The target was the double-stranded RNA-binding domain (DRBM) of ribonuclease 3 from Latilactobacillus sakei subsp. sakei. The site lay on its β-strands and adjoining loops, where aliphatic side chains sit among polar and acidic ones.

Target sequence: DYKTNLQEFLQQDGEIEIDYQLLAEVGPSHDRQFEVDVLVGDRVLGSGVGRNKKAAEQAAAKKALEQLKA

Starting binder, a 121-residue nanobody (VHH): QWQLVESGGGLVQAGGSLRLSCTASGRTSGPSSGGWYRQTAGNEREWVAFILIDGSTYYADSVKGRFTISRDNAKNTVYLQMNSLKPEDTAVYYCARVRSRGQGRGSPMYWGQGTPVTVSS

The two are predicted to dock like this:
């Protein structure tokens, strides 16, 4: 679970508030796409796209982990 | 808060082309997502095309193959190239842009004032 992994990674350095923000919902009704950012404060850590909000949040967390561990 | 400047609309013959642009001013850096919706009188806004943060593009079935959305991150501008226009494309086209949370209030989606497009037969 990438959201859980991101939380554990970020909180190893202290208490951090992590936010997921739905940015867009587009596409036809049977094929919606969702865009989500994951943020700490003002800083976007990653962005993800998925067919529902949960999938988009997981994709955003995965991207954030990749960028933080790079 | 972001301010959106739209341009490119007008009157065109069926089969013709128009290019809409939407420039966001204010705090800008990096890629941002955005696109267009359109509206005819008495109807709800209809989604047309969108480019997401990762650069992926999505189109309504009615415009797929005829419209192309793109962006220029350096100019903070999203473009909609509309080719092979049909009378049913006549509408007011609204630019929508998305910003990351961090400043401003309300919805993360910002809207332009609308750009009329008329396609005559």
């Amino acid at each position: 679970d990438y959201k859980t992994n991101l939380q554990e990674f970020l909180q190893q350095d202290g208490e951090i508030e992590i936010d997921y923000q739905l940015l867009a919902e587009v596409g036809p009704s049977h094929d919606r796409q969702f865009e989500v950012d994951v943020l700490v404060g003002d800083r976007v850590l990653g962005s993800g796209v998925g067919r529902n909000k949960k999938a988009a949040e997981q994709a955003a967390a995965k991207k954030a982990l990749e960028q933080l561990k790079a | 808060q972001w301010q959106l400047v739209e341009s490119g609309g007008g009157l065109v013959q069926a089969g013709g082309s128009l290019r809409l642009s939407c420039t966001a001013s204010g705090r800008t850096s990096g890629p941002s997502s955005g696109g267009w919706y359109r509206q005819t009188a008495g109807n709800e806004r209809e989604w047309v095309a969108f480019i997401l943060i990762d650069g992926s593009t999505y189109y309504a079935d009615s415009v797929k193959g005829r419209f192309t959305i793109s962006r220029d991150n350096a100019k903070n501008t999203v473009y909609l190239q509309m080719n092979s226009l049909k009378p049913e494309d006549t509408a007011v086209y609204y630019c929508a842009r998305v910003r990351s949370r961090g400043q401003g209030r309300g919805s993360p989606m910002y809207w332009g004032q609308g750009t009329p497009v008329t396609v005559s037969s």

All structures and binding outcomes here were computed, and none was measured. Numbering runs sequentially along each chain and follows no antibody scheme. Each round made substitutions in the best design so far, called the baseline, and was judged against it. The first baseline was the starting binder, which could not be placed reliably on the target.

In round 1, the L52R variant of the binder lost predicted affinity. The substitution exchanged a hydrophobic CDR2 side chain for a long, positively charged one. Neither design had a dependable pose, so contacts could not explain the loss, and L52 stayed.

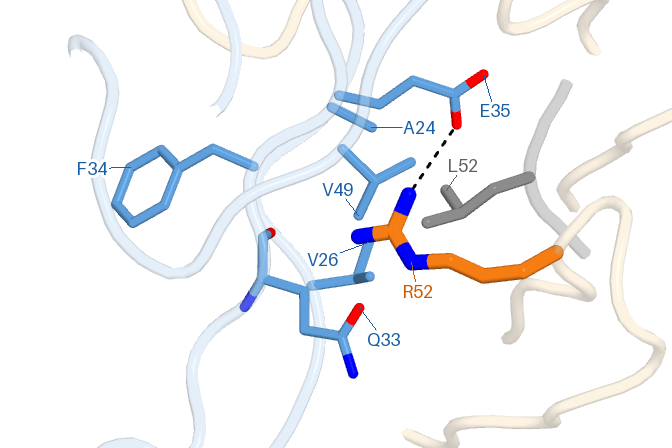
Binder substitution L52R, with the old side chain in gray, the new one in orange, and target residues including V26, Q33, E35 and V49 in blue. Here and below, any dashes link polar atoms that lie close in one sampled model; the text goes by what most predictions agree on, which may be fewer bonds.

In round 2, F50V in the binder produced looser predicted binding than the baseline. A CDR2 aromatic ring became a small branched side chain. The smaller nonpolar surface may have mattered, but the placement was too uncertain to tell, and F50 was kept.

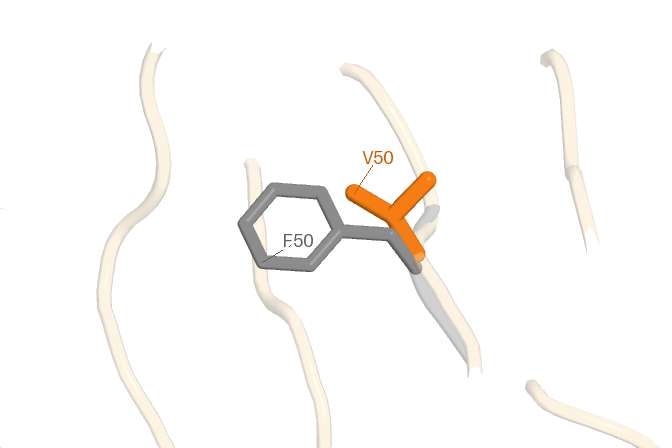
Binder substitution F50V, with the old binder laid onto the new pose.

In round 3, the computed affinity conferred by F50H with D54S trailed that of the baseline. These CDR2 changes made one ring more polar and removed a negative charge, again without a reliable pose. Both replacements of F50 fitted a preference for phenylalanine, although D54S could have contributed here. The pair was dropped.

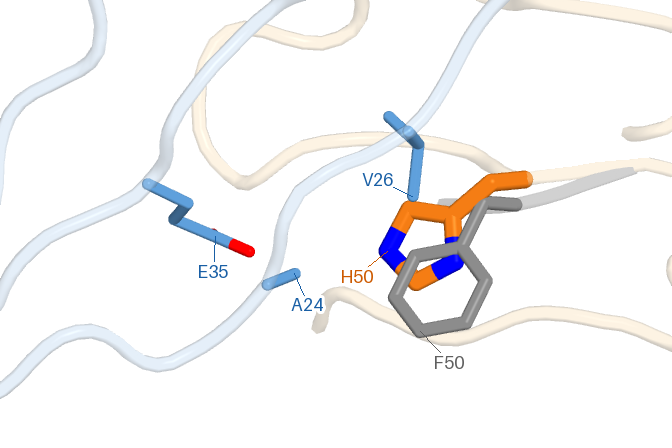
Binder substitution F50H, with target residues A24, V26 and E35.

In round 4, the predicted binding outcome for L52E with G102R was a loss. The pair put a negative charge in CDR2 and a positive one in CDR3, and was discarded. Variants with either charge at binder position 52 had now fallen behind, but the second substitution and the unsettled pose left the cause open.

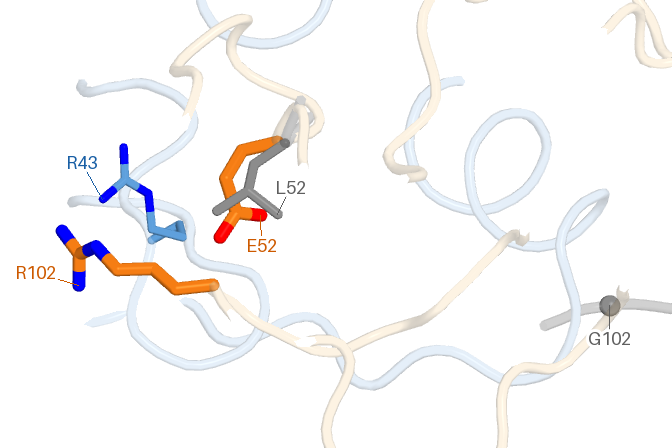
Binder substitutions L52E and G102R, with target residue R43 and the old binder laid onto the new pose.

In round 5, the S33R variant's modelled affinity declined relative to the baseline. A small CDR1 hydroxyl gave way to a bulky cation. Crowding was one possible reason, though no trustworthy contacts were available to support it, and S33 remained.

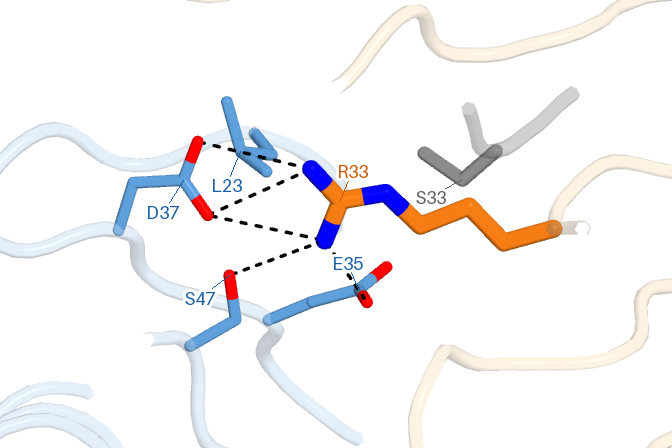
Binder substitution S33R, with target residues L23, E35, D37 and S47.

In round 6, the V98Y variant of the binder lost predicted affinity. It placed a large aromatic side chain where CDR3 had a compact aliphatic one. The complex remained too uncertain to show why this hurt, and valine was retained.

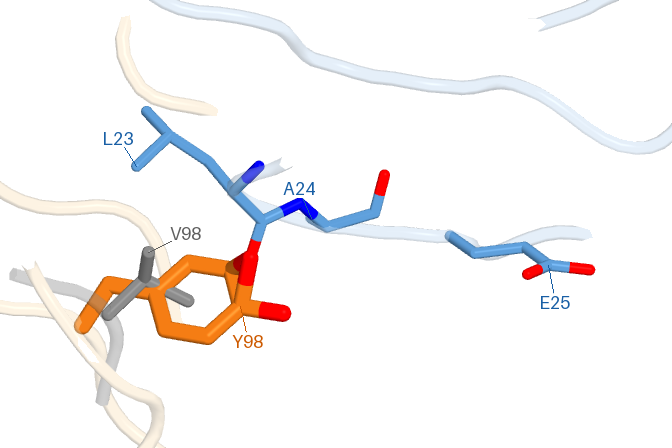
Binder substitution V98Y, with target residues L23, A24 and E25.

In round 7, I53S with S100H produced roughly equivalent predicted binding. CDR2 lost a hydrophobic side chain and CDR3 acquired an imidazole ring, with the pose still unresolved. The changes could have been individually neutral or could have cancelled, and the starting design remained the baseline.

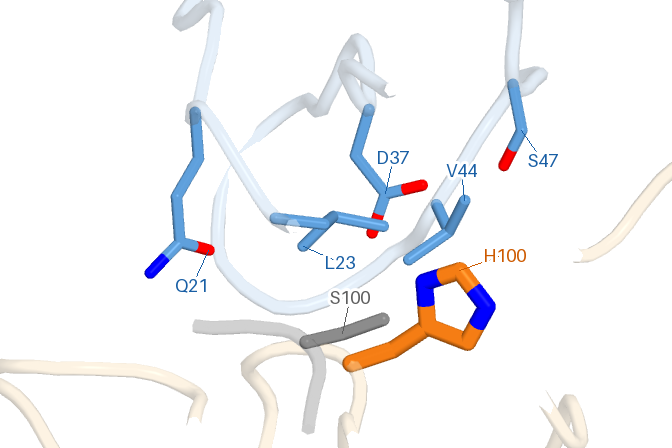
Binder substitution S100H, with target residues including L23, D37 and V44.

In round 8, the predicted affinity conferred by L52Y far exceeded that of the baseline. The binder now had a well-defined pose, in which Y52 lay against target Q33, E35 and V49 and hydrogen-bonded to Q33. A flat ring can cover both a valine and the methylene groups of glutamine and glutamate, which plausibly anchored CDR2 in a way leucine and the charged residues had not. This variant became the baseline.

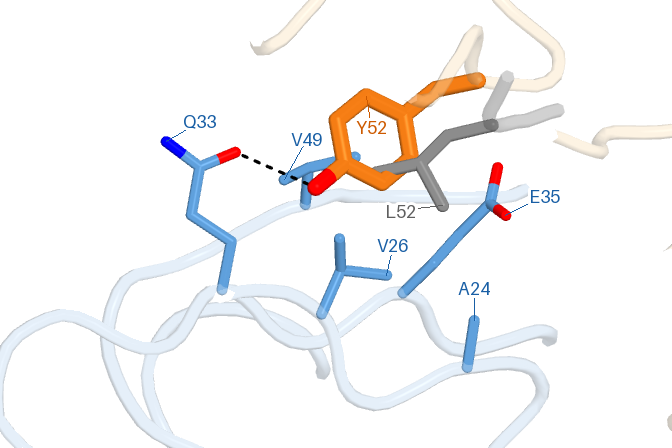
Binder substitution L52Y, with target residues including Q33, E35 and V49.

In round 9, the computed binding outcome for Y52V with Y58N was a large loss. In the baseline, binder Y52 covered its strand patch, while Y58, also in CDR2, rested on target V26 and Q33 and hydrogen-bonded to the backbone and side chain of D31. With both rings removed, the binder no longer had a reliable placement. The cost could not be divided between the substitutions, and neither was kept.

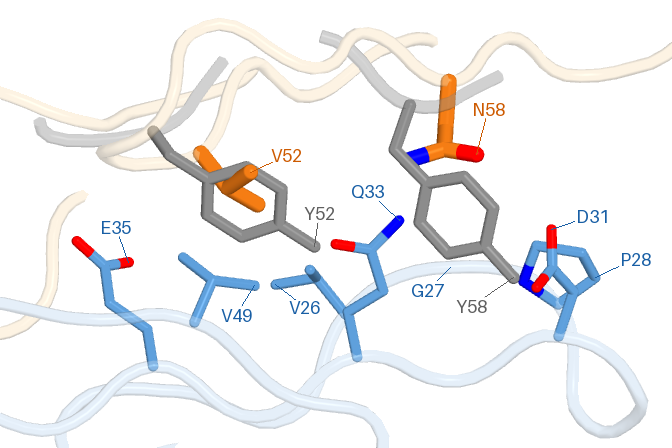
Binder substitutions Y52V and Y58N, with target residues including V26, D31, Q33, E35 and V49.

In round 10, the R101S variant's modelled affinity declined sharply relative to the baseline. Binder R101, in CDR3, had only grazed target Q21 and L39, yet the pose became uncertain with serine there. Such light contacts did not explain so large an effect. Attraction between arginine and this acidic surface may have contributed, and R101 stayed.

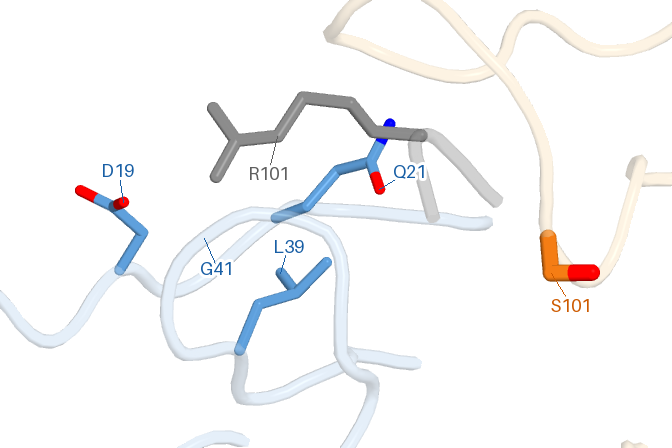
Binder substitution R101S, with the variant laid onto the earlier design's pose beside target residues D19, Q21, L39 and G41.

In round 11, the Y52F variant of the binder gained predicted affinity. Removing the hydroxyl ended the hydrogen bond to target Q33, but the ring still lay against Q33, E35 and V49 and, in this model, reached V26 too. The earlier benefit of tyrosine therefore probably came from its ring. A hydroxyl at an interface must shed water, and its hydrogen bond does not always repay that cost. F52 was carried forward.

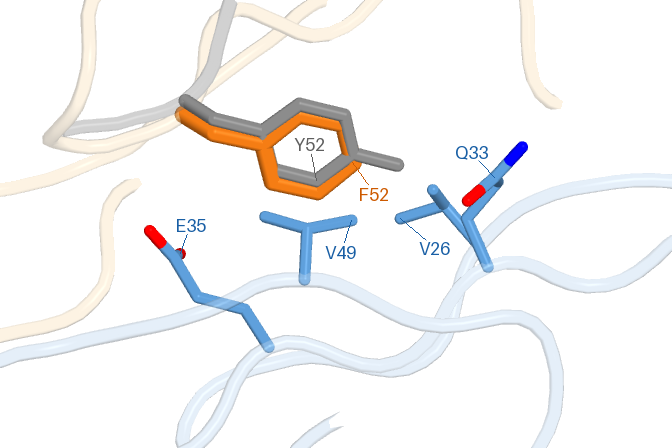
Binder substitution Y52F, with target residues V26, Q33, E35 and V49.

In round 12, S33H with Q103L produced looser predicted binding than the baseline. Binder H33 preserved the hydrogen bond that serine had made to target E35. In CDR3, Q103 had hydrogen-bonded to target D42, whereas leucine found no lasting partner, although the binder's G104 backbone gained a hydrogen bond to target Q21. Either the bulk of histidine or the lost polar contact might have been responsible, and both substitutions were dropped.

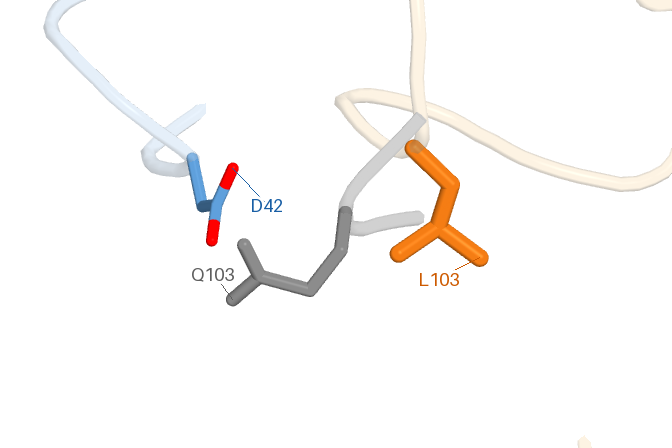
Binder substitution Q103L, with target residue D42.

In round 13, the computed affinity conferred by Q103P about equalled that of the baseline. Proline gave up the hydrogen bond to target D42 and leaned on target D19, while the binder's G102 backbone gained a hydrogen bond to target Q21. The bond to D42 thus seemed replaceable, which cast some suspicion on S33H in the previous round without isolating it. The baseline kept Q103.

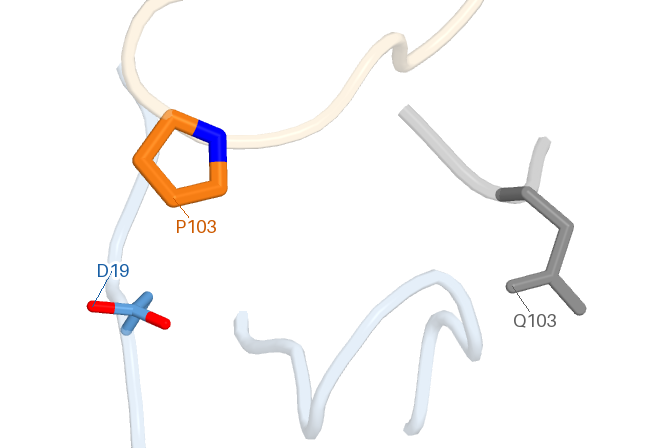
Binder substitution Q103P, with target residue D19 and the old binder laid onto the new pose.

In round 14, the predicted binding outcome for S100R with G102Y was a gain. Binder S100 had only brushed target L23 and D37, and G102 had scarcely reached target D42. Now R100 formed a salt bridge with D37, and Y102 hydrogen-bonded through its backbone to target Q21. Between them, R101 gained a hydrogen bond to the backbone of D42. Charge pairing and a less flexible CDR3 after the loss of glycine were both plausible causes, but neither substitution was tested alone. Both entered the baseline.

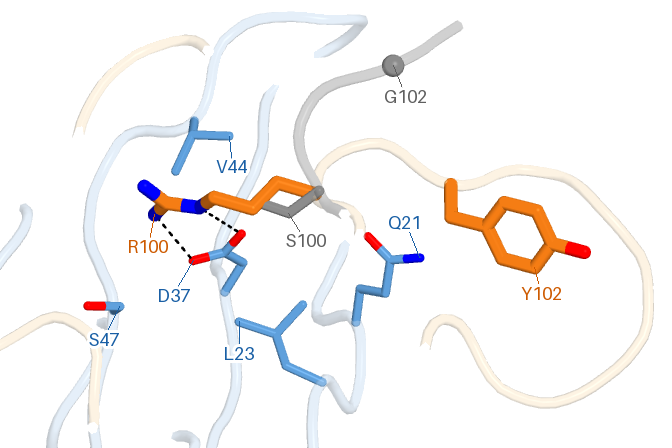
Binder substitutions S100R and G102Y, with target residues including Q21, L23 and D37.

In round 15, the Q103R variant's modelled affinity was on par with the baseline. Binder Q103 by now made only marginal contact with target D42, while arginine formed a salt bridge with target D19 and a hydrogen bond to the backbone of target G41. These added contacts brought no clear benefit, perhaps because ordering and desolvating a long side chain offset them. The substitution was not adopted.

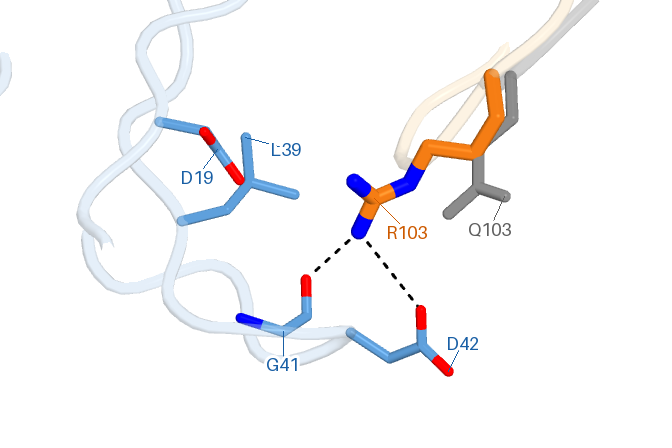
Binder substitution Q103R, with target residues D19, L39, G41 and D42.

In round 16, the Y58P variant of the binder lost a great deal of predicted affinity. Tyrosine's packing against target V26 and Q33 and its hydrogen bonds to D31 were reduced to a glancing contact between proline and Q33. Elsewhere, binder F52 and D54 picked up target V26 and V49, respectively, while binder R101 lost its contact with target V44. This single substitution pointed to Y58 as an anchor, although proline may also have distorted the binder's backbone. Y58 was retained.

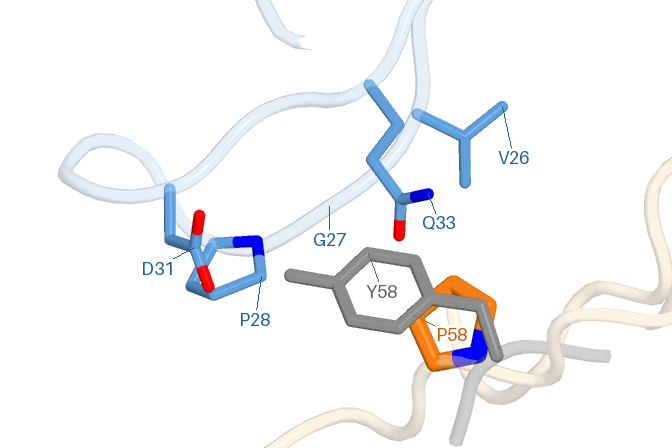
Binder substitution Y58P, with target residues including V26, D31 and Q33.

In round 17, F52M with R99W produced far looser predicted binding than the baseline. Methionine met the same target residues as phenylalanine, namely Q33, E35 and V49. In CDR3, R99 had lightly touched target L23, and tryptophan made no persistent contact. Binder R100 gained a hydrogen bond to target S47, but binder Y58 lost its packing against V26 and its hydrogen bonds to D31. Either substitution may therefore have acted indirectly by disturbing that anchor, and neither was kept.

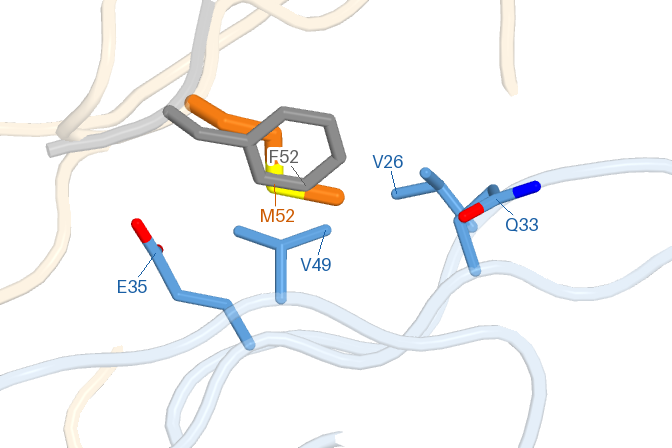
Binder substitution F52M, with target residues V26, Q33, E35 and V49.

The best design overall came from round 14 and differed from the start by L52F, S100R and G102Y. It had a confidently modelled interface and far better predicted binding than the starting binder.

Final sequence: QWQLVESGGGLVQAGGSLRLSCTASGRTSGPSSGGWYRQTAGNEREWVAFIFIDGSTYYADSVKGRFTISRDNAKNTVYLQMNSLKPEDTAVYYCARVRRRYQGRGSPMYWGQGTPVTVSS

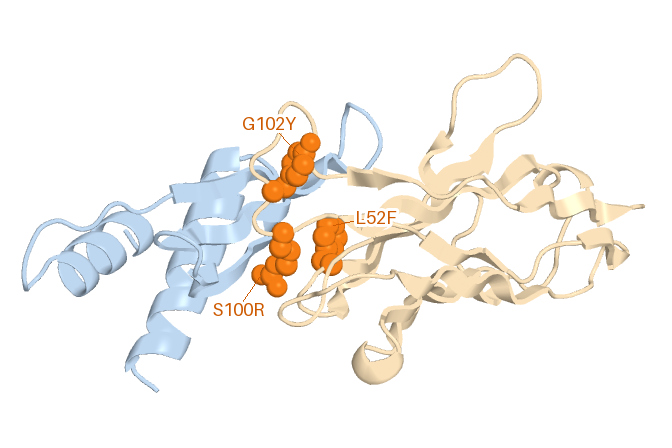
The whole final complex, with the target in pale blue, the binder in pale orange, and the side chains changed by L52F, S100R and G102Y as orange spheres.

Taken together, the predictions favored a binder that laid aromatic CDR2 side chains across the target's strands. Position 52 did best with a ring over target Q33, E35 and V49, and phenylalanine outperformed tyrosine. Position 58 suited a tyrosine, which could both cover target V26 and hydrogen-bond to D31. Around this core, binder F50 rested on target A24 and V26, and framework W47, never varied, lay against target V26, G27 and P28. The binder's small S33 and the backbone of I53 supplied hydrogen bonds to target E35.

In CDR3, the predictions favored compact nonpolar residues, V98 and the untested P108, against target L23. They also favored arginine at 101, beside target D42 and V44, and the pairing of R100 and Y102, which reached target D37 and Q21. Position 103 tolerated glutamine, proline or arginine. The results argued against charge at 52, loss of the phenyl ring at 50, bulk at 33 or 98, trimming R101 to serine, and changes that removed or dislodged Y58.